Designing an antibody Fv against a Priestia koreensis NlpC/P60 protein

The target is an NlpC/P60 domain-containing protein from Priestia koreensis.

Target sequence: MSTETLKNLGSPVPVSDMQPGDLVFFDTYKKDGHVGIYAGNGKFLECQGKTGVYIADMSKGYFQRKFNGRVRRI

Starting Fv, with its heavy (HC) and light (LC) chains each numbered sequentially: VH: EVQLQQSGPELVKPGASVKMSCKASGYTFTDYYMHWVKQKPGQGLEWIGYIEPEDGVTKYNEKFKGKATLTSDKSSSTAYMELSSLTSEDSAVYYCARNWVLDYWGQGTLVTVSA VL: DIVMTQSPATLSVTPGDRVSLSCRASQSVGEAVHWYRQKSHESPRLLIKYADELESGIPSRFSGSGSGSDFTLSINSVEPEDVGVYYCQNHQLGVFTFGSGTKLEIK

Structure prediction before any mutation:
Amino acid sequence: MSTETLKNLGSPVPVSDMQPGDLVFFDTYKKDGHVGIYAGNGKFLECQGKTGVYIADMSKGYFQRKFNGRVRRI
Amino acid sequence: EVQLQQSGPELVKPGASVKMSCKASGYTFTDYYMHWVKQKPGQGLEWIGYIEPEDGVTKYNEKFKGKATLTSDKSSSTAYMELSSLTSEDSAVYYCARNWVLDYWGQGTLVTVSA
Amino acid sequence: DIVMTQSPATLSVTPGDRVSLSCRASQSVGEAVHWYRQKSHESPRLLIKYADELESGIPSRFSGSGSGSDFTLSINSVEPEDVGVYYCQNHQLGVFTFGSGTKLEIK
Repeated sequence: MSTETLKNLGSPVPVSDMQPGDLVFFDTYKKDGHVGIYAGNGKFLECQGKTGVYIADMSKGYFQRKFNGRVRRI
Repeated sequence: EVQLQQSGPELVKPGASVKMSCKASGYTFTDYYMHWVKQKPGQGLEWIGYIEPEDGVTKYNEKFKGKATLTSDKSSSTAYMELSSLTSEDSAVYYCARNWVLDYWGQGTLVTVSA
Repeated sequence: DIVMTQSPATLSVTPGDRVSLSCRASQSVGEAVHWYRQKSHESPRLLIKYADELESGIPSRFSGSGSGSDFTLSINSVEPEDVGVYYCQNHQLGVFTFGSGTKLEIK
């Protein structure tokens, strides 16, 4: 499922209401080019179809800079 | 070229409401947040809230809940802010600014509340 | 809410001076601090995003640094056109908070 399709799933959620399990979106190579699953405490799981699941940090560093504020609750 | 064109100045009486606009051009309106920021004469910047035009999701600074209402119209690429129950404390310049980091700003709309 | 504290409130300098403007967050915000300049009678303009990323079209004399709670905007050689008010701003947790501003003046 493409990132374009994923950004239309579920309900939109303001960042202030973000909870574990919510989809979080990042502007990497393109707008909404990367998506993850929020895991709480500023961490998220990367959703990659052919690679494993990885924990990344969105409270600082690269992914904080790429986070675009879009959150979807399935 | 990205442009945010705001509606003209408003002179209004206490107790009234005012609705101002911010028309976007030069980019895909629904891809970016639109913020509103207040600046009283000679004072600093105060964030009011944002709207996500694609989904209609809003977030308000608690100070402005009940005072400001944010809407948008995708077909006209225009964001709106309505201020209600105006008092002299609402006399200010109001800016729209886009994106998660406020990278482009409108020229501002002056609201003067006078008896 | 996160409070952004800027100092000094006013800074008077001579063209060519190196200056630093301070911004302190009440709690850690990673690198999510952005800097704006507002010239008299103009809209604010983004200068630096995420503490240290210079925005396109901004002169290289501007730079930023910091992480966590302590952030600095530097101008390595002030020019007369740099007069204005400088605001830092944080958007951690989806709430957008400006500092009170530092007014930069030429003596």

Every structure and outcome here is a computed prediction, and none rests on measurement.

The first step puts lysine in place of LC Gly94, in CDR-L3. From what the model says, this likely weakens binding greatly. The glycine only grazes target Val15, and with lysine the Fv has no reliable placement. A long, charged side chain may fit poorly so near a hydrophobic residue, or the loop may need glycine's flexibility. The starting design remains the incumbent, the best so far.

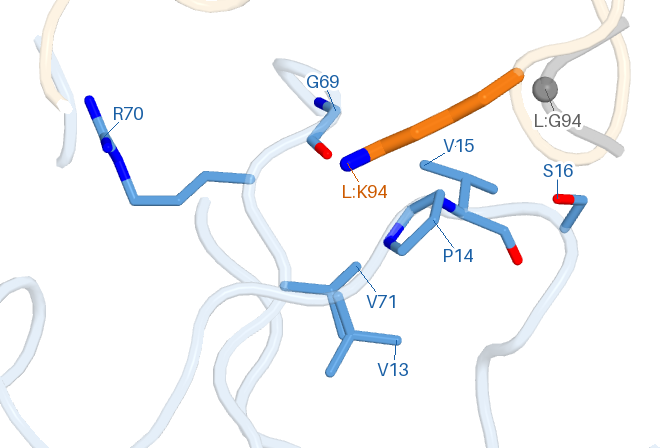
Lysine in place of LC Gly94, laid onto the earlier pose near target Val15, with the old residue gray, the new one orange and the target's residues blue. In every panel, a dashed line is a polar contact in that particular model; only those that persist from model to model count as bonds in the text.

The next step combines threonine in place of HC Tyr33, tyrosine in place of HC Trp100 and lysine in place of LC Val29. Checked in silico, this looks like a large downgrade. In the incumbent, HC Tyr33 (CDR-H1) rests against target Gly69 and hydrogen-bonds to its backbone. HC Trp100 (CDR-H3) covers target Val15, Asn68 and Gly69, and the backbone of LC Val29 (CDR-L1) bonds to target Gln64. The variant cannot be positioned with confidence, and no single replacement can be blamed. All are dropped.

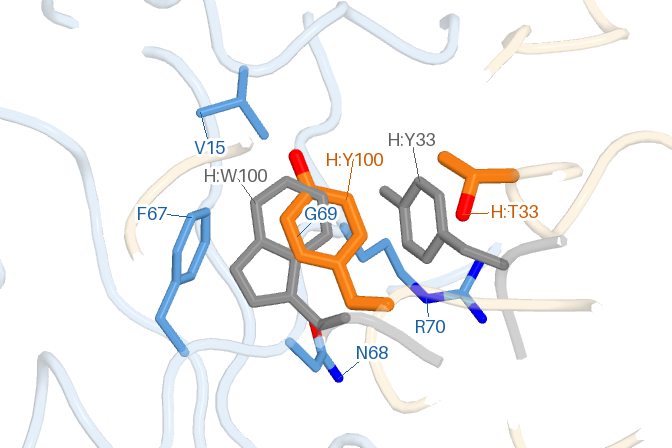
Tyrosine in place of HC Trp100 and threonine in place of HC Tyr33, with target Val15, Asn68 and Gly69.

Now come isoleucine in place of LC Val29, threonine in place of LC Tyr50 and glycine in place of LC Glu53. The predicted interaction with the target suffers badly. In CDR-L2, Tyr50 lies against the target's helical Gln64 and Arg65 and hydrogen-bonds through its backbone to that arginine, while Glu53 salt-bridges to it. The variant has no dependable pose. Losing a ring and a charge at one patch is a plausible cause, though the isoleucine may contribute. The incumbent stays.

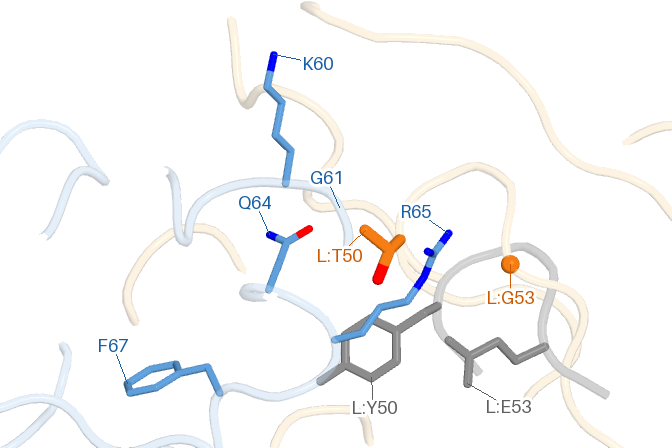
Threonine in place of LC Tyr50 and glycine in place of LC Glu53, with target Gln64 and Arg65.

With histidine in place of LC Gln92, in CDR-L3, predicted binding strength seems level with the incumbent's. The glutamine hydrogen-bonds to target Gln64, whereas histidine makes no lasting contact. That bond appears dispensable, perhaps because other LC residues also hold Gln64. The replacement is not kept.

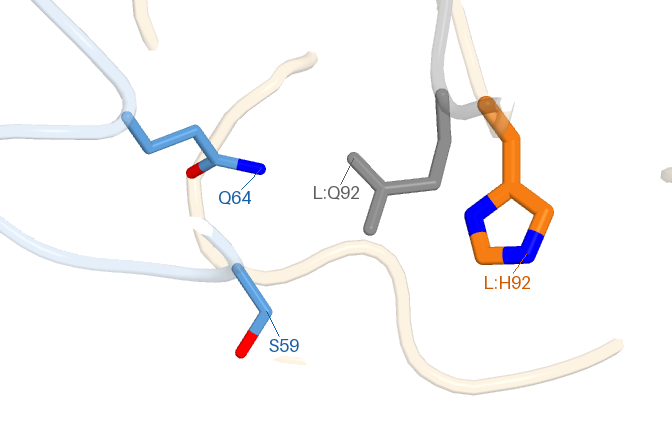
Histidine in place of LC Gln92, with target Ser59 and Gln64.

The variant with asparagine in place of LC Glu53, modelled in complex with the target, is seemingly a weaker binder. Glutamate pairs with target Arg65, while asparagine is shorter and neutral, and the variant's pose is uncertain. The charge or reach of Glu53 probably matters, even with LC Asp52 salt-bridging the same arginine. Glutamate stays.

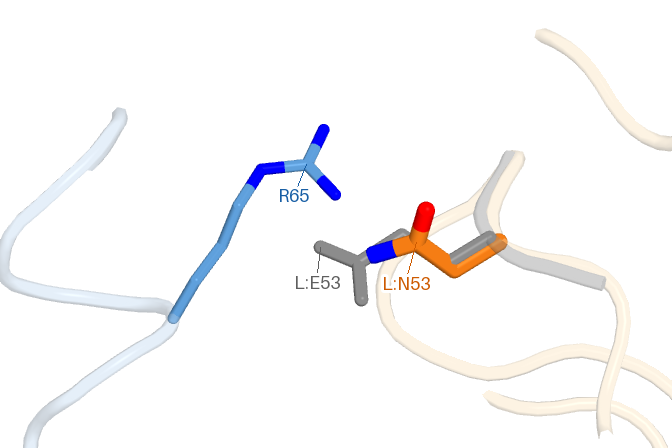
Asparagine in place of LC Glu53, with target Arg65.

Next are valine in place of HC Thr58, alanine in place of LC Gly30 and phenylalanine in place of LC Tyr50. According to the model, the combination likely diminishes binding sharply. HC Thr58 (CDR-H2) only brushes target Pro14, LC Gly30 (CDR-L1) skims target Ser59, Lys60 and Gln64, and LC Tyr50 lies against target Gln64 and Arg65. Each change is chemically modest, yet together they leave no trustworthy pose, and the old contacts do not reveal which is responsible. None is carried forward.

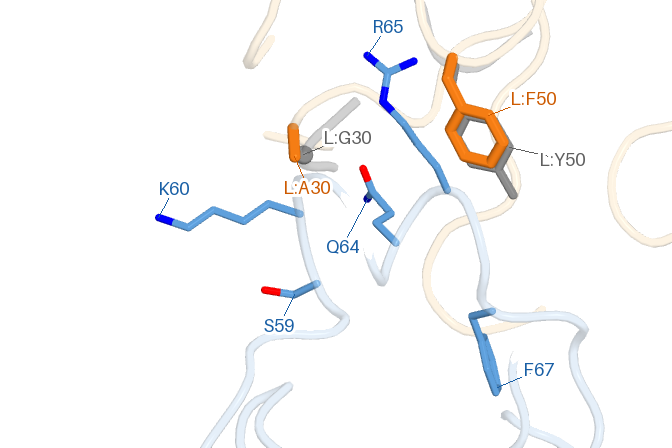
Phenylalanine in place of LC Tyr50 and alanine in place of LC Gly30, with target Ser59, Lys60, Gln64 and Arg65.

Tested in silico, leucine in place of LC Ala32 looks like a major downgrade. This CDR-L1 alanine sits directly against target Gln64, and with leucine the model finds no convincing arrangement. The likely lesson is that the space fits a methyl group and little more. Alanine is retained.

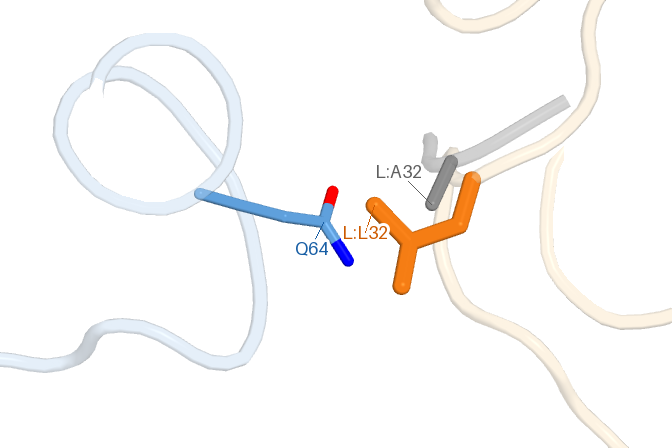
Leucine in place of LC Ala32, with target Gln64.

With leucine in place of HC Asp55, in CDR-H2, the predicted interaction benefits. Aspartate touches target Pro12 and salt-bridges to target Arg70 and Arg72. Leucine gives up those bridges but lies against Pro12 and Arg72, and elsewhere LC Tyr50 gains a hydrogen bond to the backbone of target Gln64. A proline ring and an arginine's aliphatic stem can both suit a nonpolar neighbour, and HC Glu52 still supplies a negative charge nearby, which may explain why the trade works here. This variant becomes the incumbent.

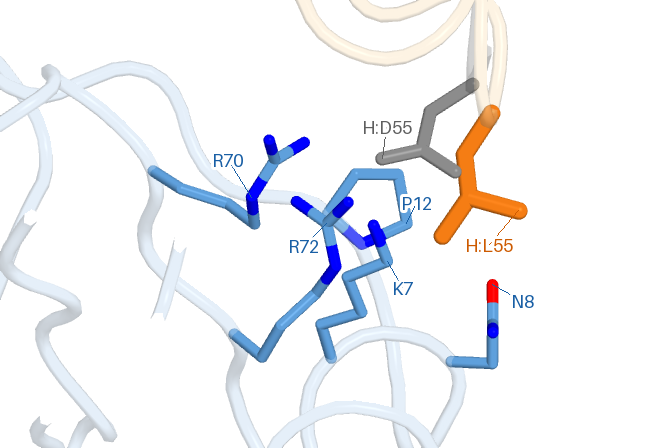
Leucine in place of HC Asp55, with target Pro12, Arg70 and Arg72.

For tyrosine in place of HC Glu52, computed binding strength seems far lower than the incumbent's. This CDR-H2 glutamate now salt-bridges both Arg70 and Arg72 of the target, and the tyrosine variant has no well-defined pose. The ring may be too bulky, and with leucine at HC 55 the replacement also leaves those arginines without their acidic partner. It is discarded.

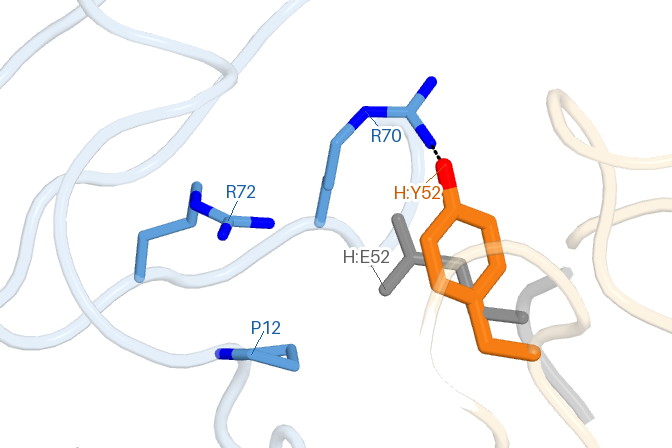
Tyrosine in place of HC Glu52, with target Pro12, Arg70 and Arg72.

Histidine in place of LC Gln92 returns, this time alongside HC Leu55. Modelled with the target, the variant is seemingly no different as a binder. Again the hydrogen bond to target Gln64 disappears with nothing steady to succeed it, supporting the view that it adds little. The incumbent is unchanged.

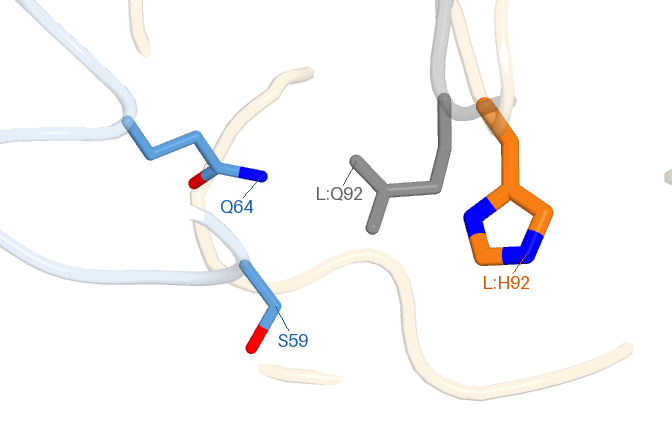
Histidine in place of LC Gln92, shown with target Ser59 and Gln64.

From what the model says, phenylalanine in place of HC Trp100 likely costs a great deal of binding. Both rings touch target Val15, Phe67, Asn68 and Gly69, so the contacts alone do not explain the loss. The larger indole may simply cover this surface more completely. Tryptophan stays.

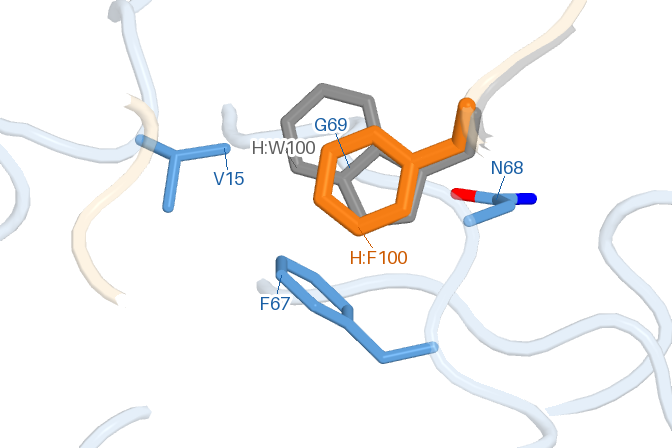
Phenylalanine in place of HC Trp100, with target Val15, Phe67, Asn68 and Gly69.

Checked in silico, isoleucine in place of HC Tyr32, in CDR-H1, looks like a downgrade. Tyrosine lies against target Lys31, which isoleucine scarcely reaches, and the neighbouring HC Asp31 loses its backbone hydrogen bond to that lysine. A flat ring is a good partner for lysine's long chain and may hold it in position for the bond. Tyrosine is kept.

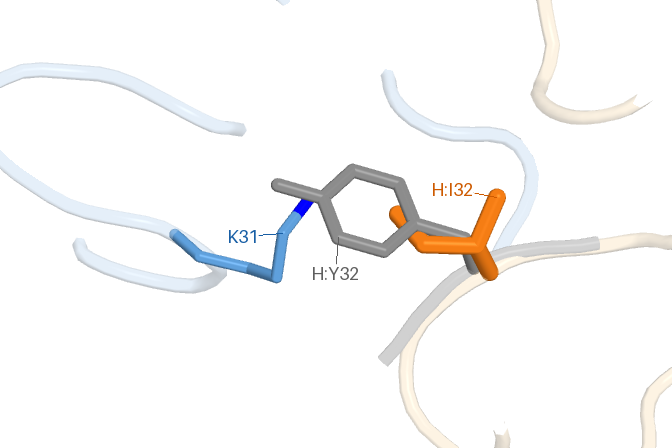
Isoleucine in place of HC Tyr32, with target Lys31.

With valine in place of LC Glu31, in CDR-L1, the modelled interaction suffers. Valine keeps the backbone hydrogen bond to target Gln64 and the contact with target Arg65, but cannot make glutamate's side-chain bond to the backbone of target Gly61. LC Tyr50 also loses its packing and hydrogen bond with Gln64. The glutamate therefore seems to help seat the surrounding patch, and it remains.

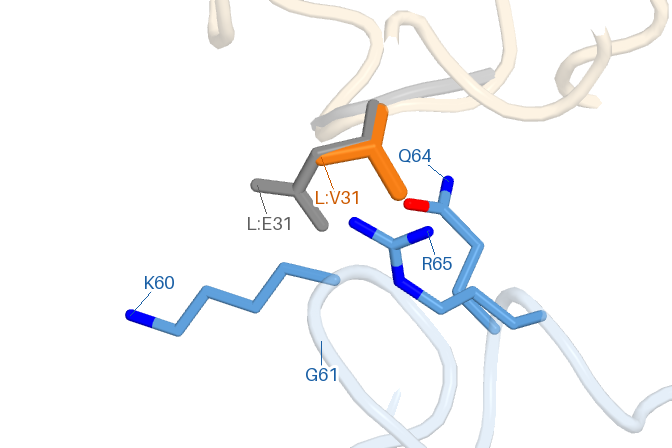
Valine in place of LC Glu31, with target Gly61, Gln64 and Arg65.

For glutamate in place of HC Tyr33, predicted binding strength seems much lower than the incumbent's. Tyrosine rests on target Gly69 and bonds to its backbone, whereas the glutamate variant cannot be placed reliably. Glycine leaves the backbone exposed, which plausibly suits a flat ring better than a flexible, charged chain. The incumbent stands.

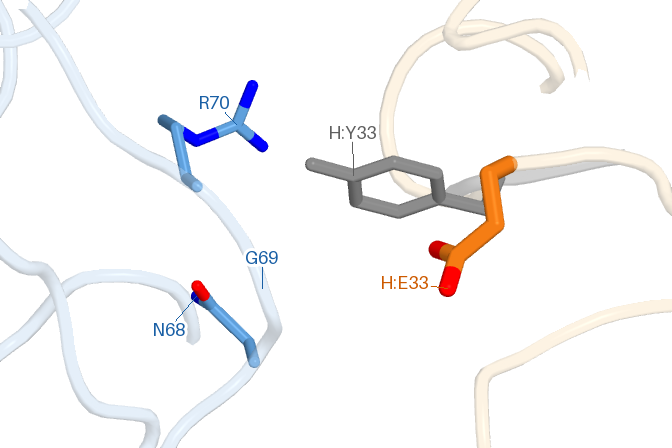
Glutamate in place of HC Tyr33, with target Asn68, Gly69 and Arg70.

The variant with histidine in place of HC Tyr33, modelled with the target, is seemingly a much stronger binder. Histidine keeps both the packing and the hydrogen bond at target Gly69. The gains appear in CDR-H2, where HC Tyr50 now bonds to the backbone of target Val15, HC Val57 reaches target Val13, and HC Lys59 settles against target Ser16. A smaller polar ring may let the heavy chain sit closer. This becomes the incumbent.

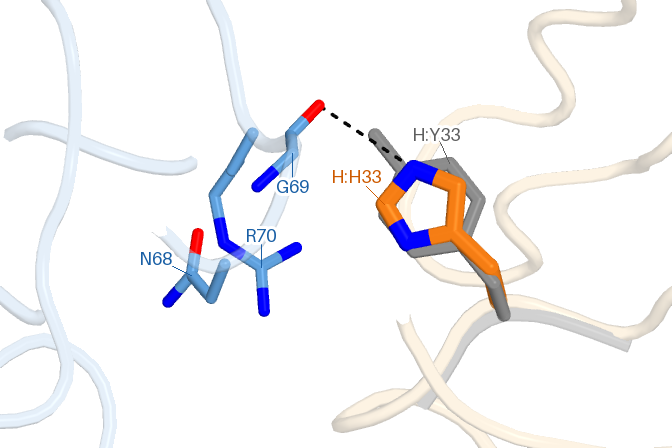
Histidine in place of HC Tyr33, with target Asn68, Gly69 and Arg70.

Within CDR-H2, the next step puts leucine in place of HC Glu52, aspartate in place of HC Glu54 and aspartate in place of HC Leu55. By the model's account, this likely enhances binding. Leu52 only grazes target Arg70, giving up the glutamate's bridges to Arg70 and Arg72. However, Asp54 bridges to Arg70, where Glu54 bonded to target Asn8, and the restored Asp55 bridges to Arg72 while still touching target Pro12.

Elsewhere, LC Ala32 gains a backbone hydrogen bond to target Gln64. HC Asp31 loses a salt bridge to target Lys7 and a backbone bond to Arg70, and HC His33 loses its bond to target Gly69. Giving each arginine its own acid may outweigh these losses, but no replacement can be credited alone. All are kept.

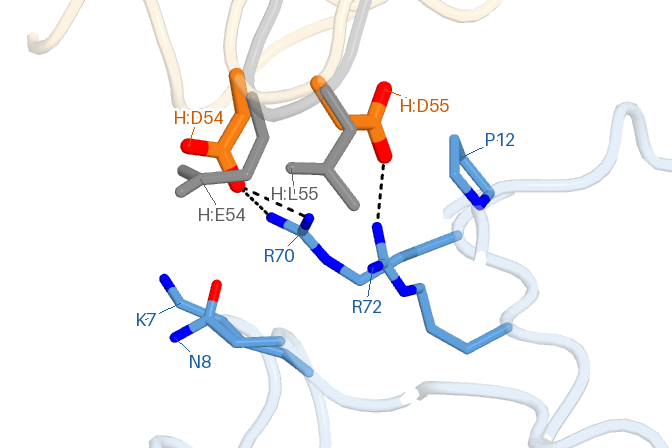
Aspartate in place of HC Leu55 and of HC Glu54, with target Asn8, Pro12, Arg70 and Arg72.

This last incumbent is the best design overall, with a confidently modelled interface and far better predicted binding than the start. Its net changes are HC His33, Leu52 and Asp54.

Final sequence: VH: EVQLQQSGPELVKPGASVKMSCKASGYTFTDYHMHWVKQKPGQGLEWIGYILPDDGVTKYNEKFKGKATLTSDKSSSTAYMELSSLTSEDSAVYYCARNWVLDYWGQGTLVTVSA VL: DIVMTQSPATLSVTPGDRVSLSCRASQSVGEAVHWYRQKSHESPRLLIKYADELESGIPSRFSGSGSGSDFTLSINSVEPEDVGVYYCQNHQLGVFTFGSGTKLEIK

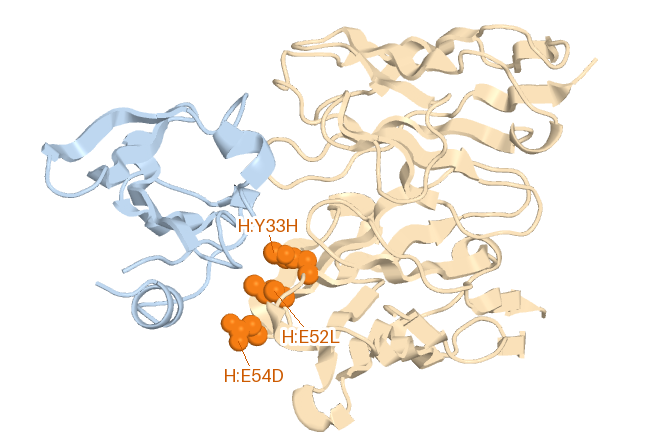
The whole final complex, with the target pale blue, the binder pale orange and the side chains that differ from the start as orange spheres.

For the heavy chain, the predictions favor rings against the target's loops: tryptophan at HC 100 over Val15 and Phe67 to Gly69, histidine at HC 33 against Gly69, and tyrosine at HC 32 beside Lys31. They favor acidic partners for target Arg70 and Arg72, supplied either by HC Glu52 with leucine at 55 or, better, by HC Asp54 and Asp55 with leucine at 52. HC Tyr50, Val57 and Lys59 line the target from Pro12 to Ser16.

For the light chain, they favor surrounding target Gln64 and Arg65 with a small Ala32, an aromatic Tyr50 and the acidic Glu31, Asp52 and Glu53, while LC 92 accepts glutamine or histidine. They argue against leucine at LC 32, lysine at LC 94, neutral replacements at LC 31 or 53, tyrosine at HC 52, glutamate at HC 33, isoleucine at HC 32 and a smaller ring at HC 100.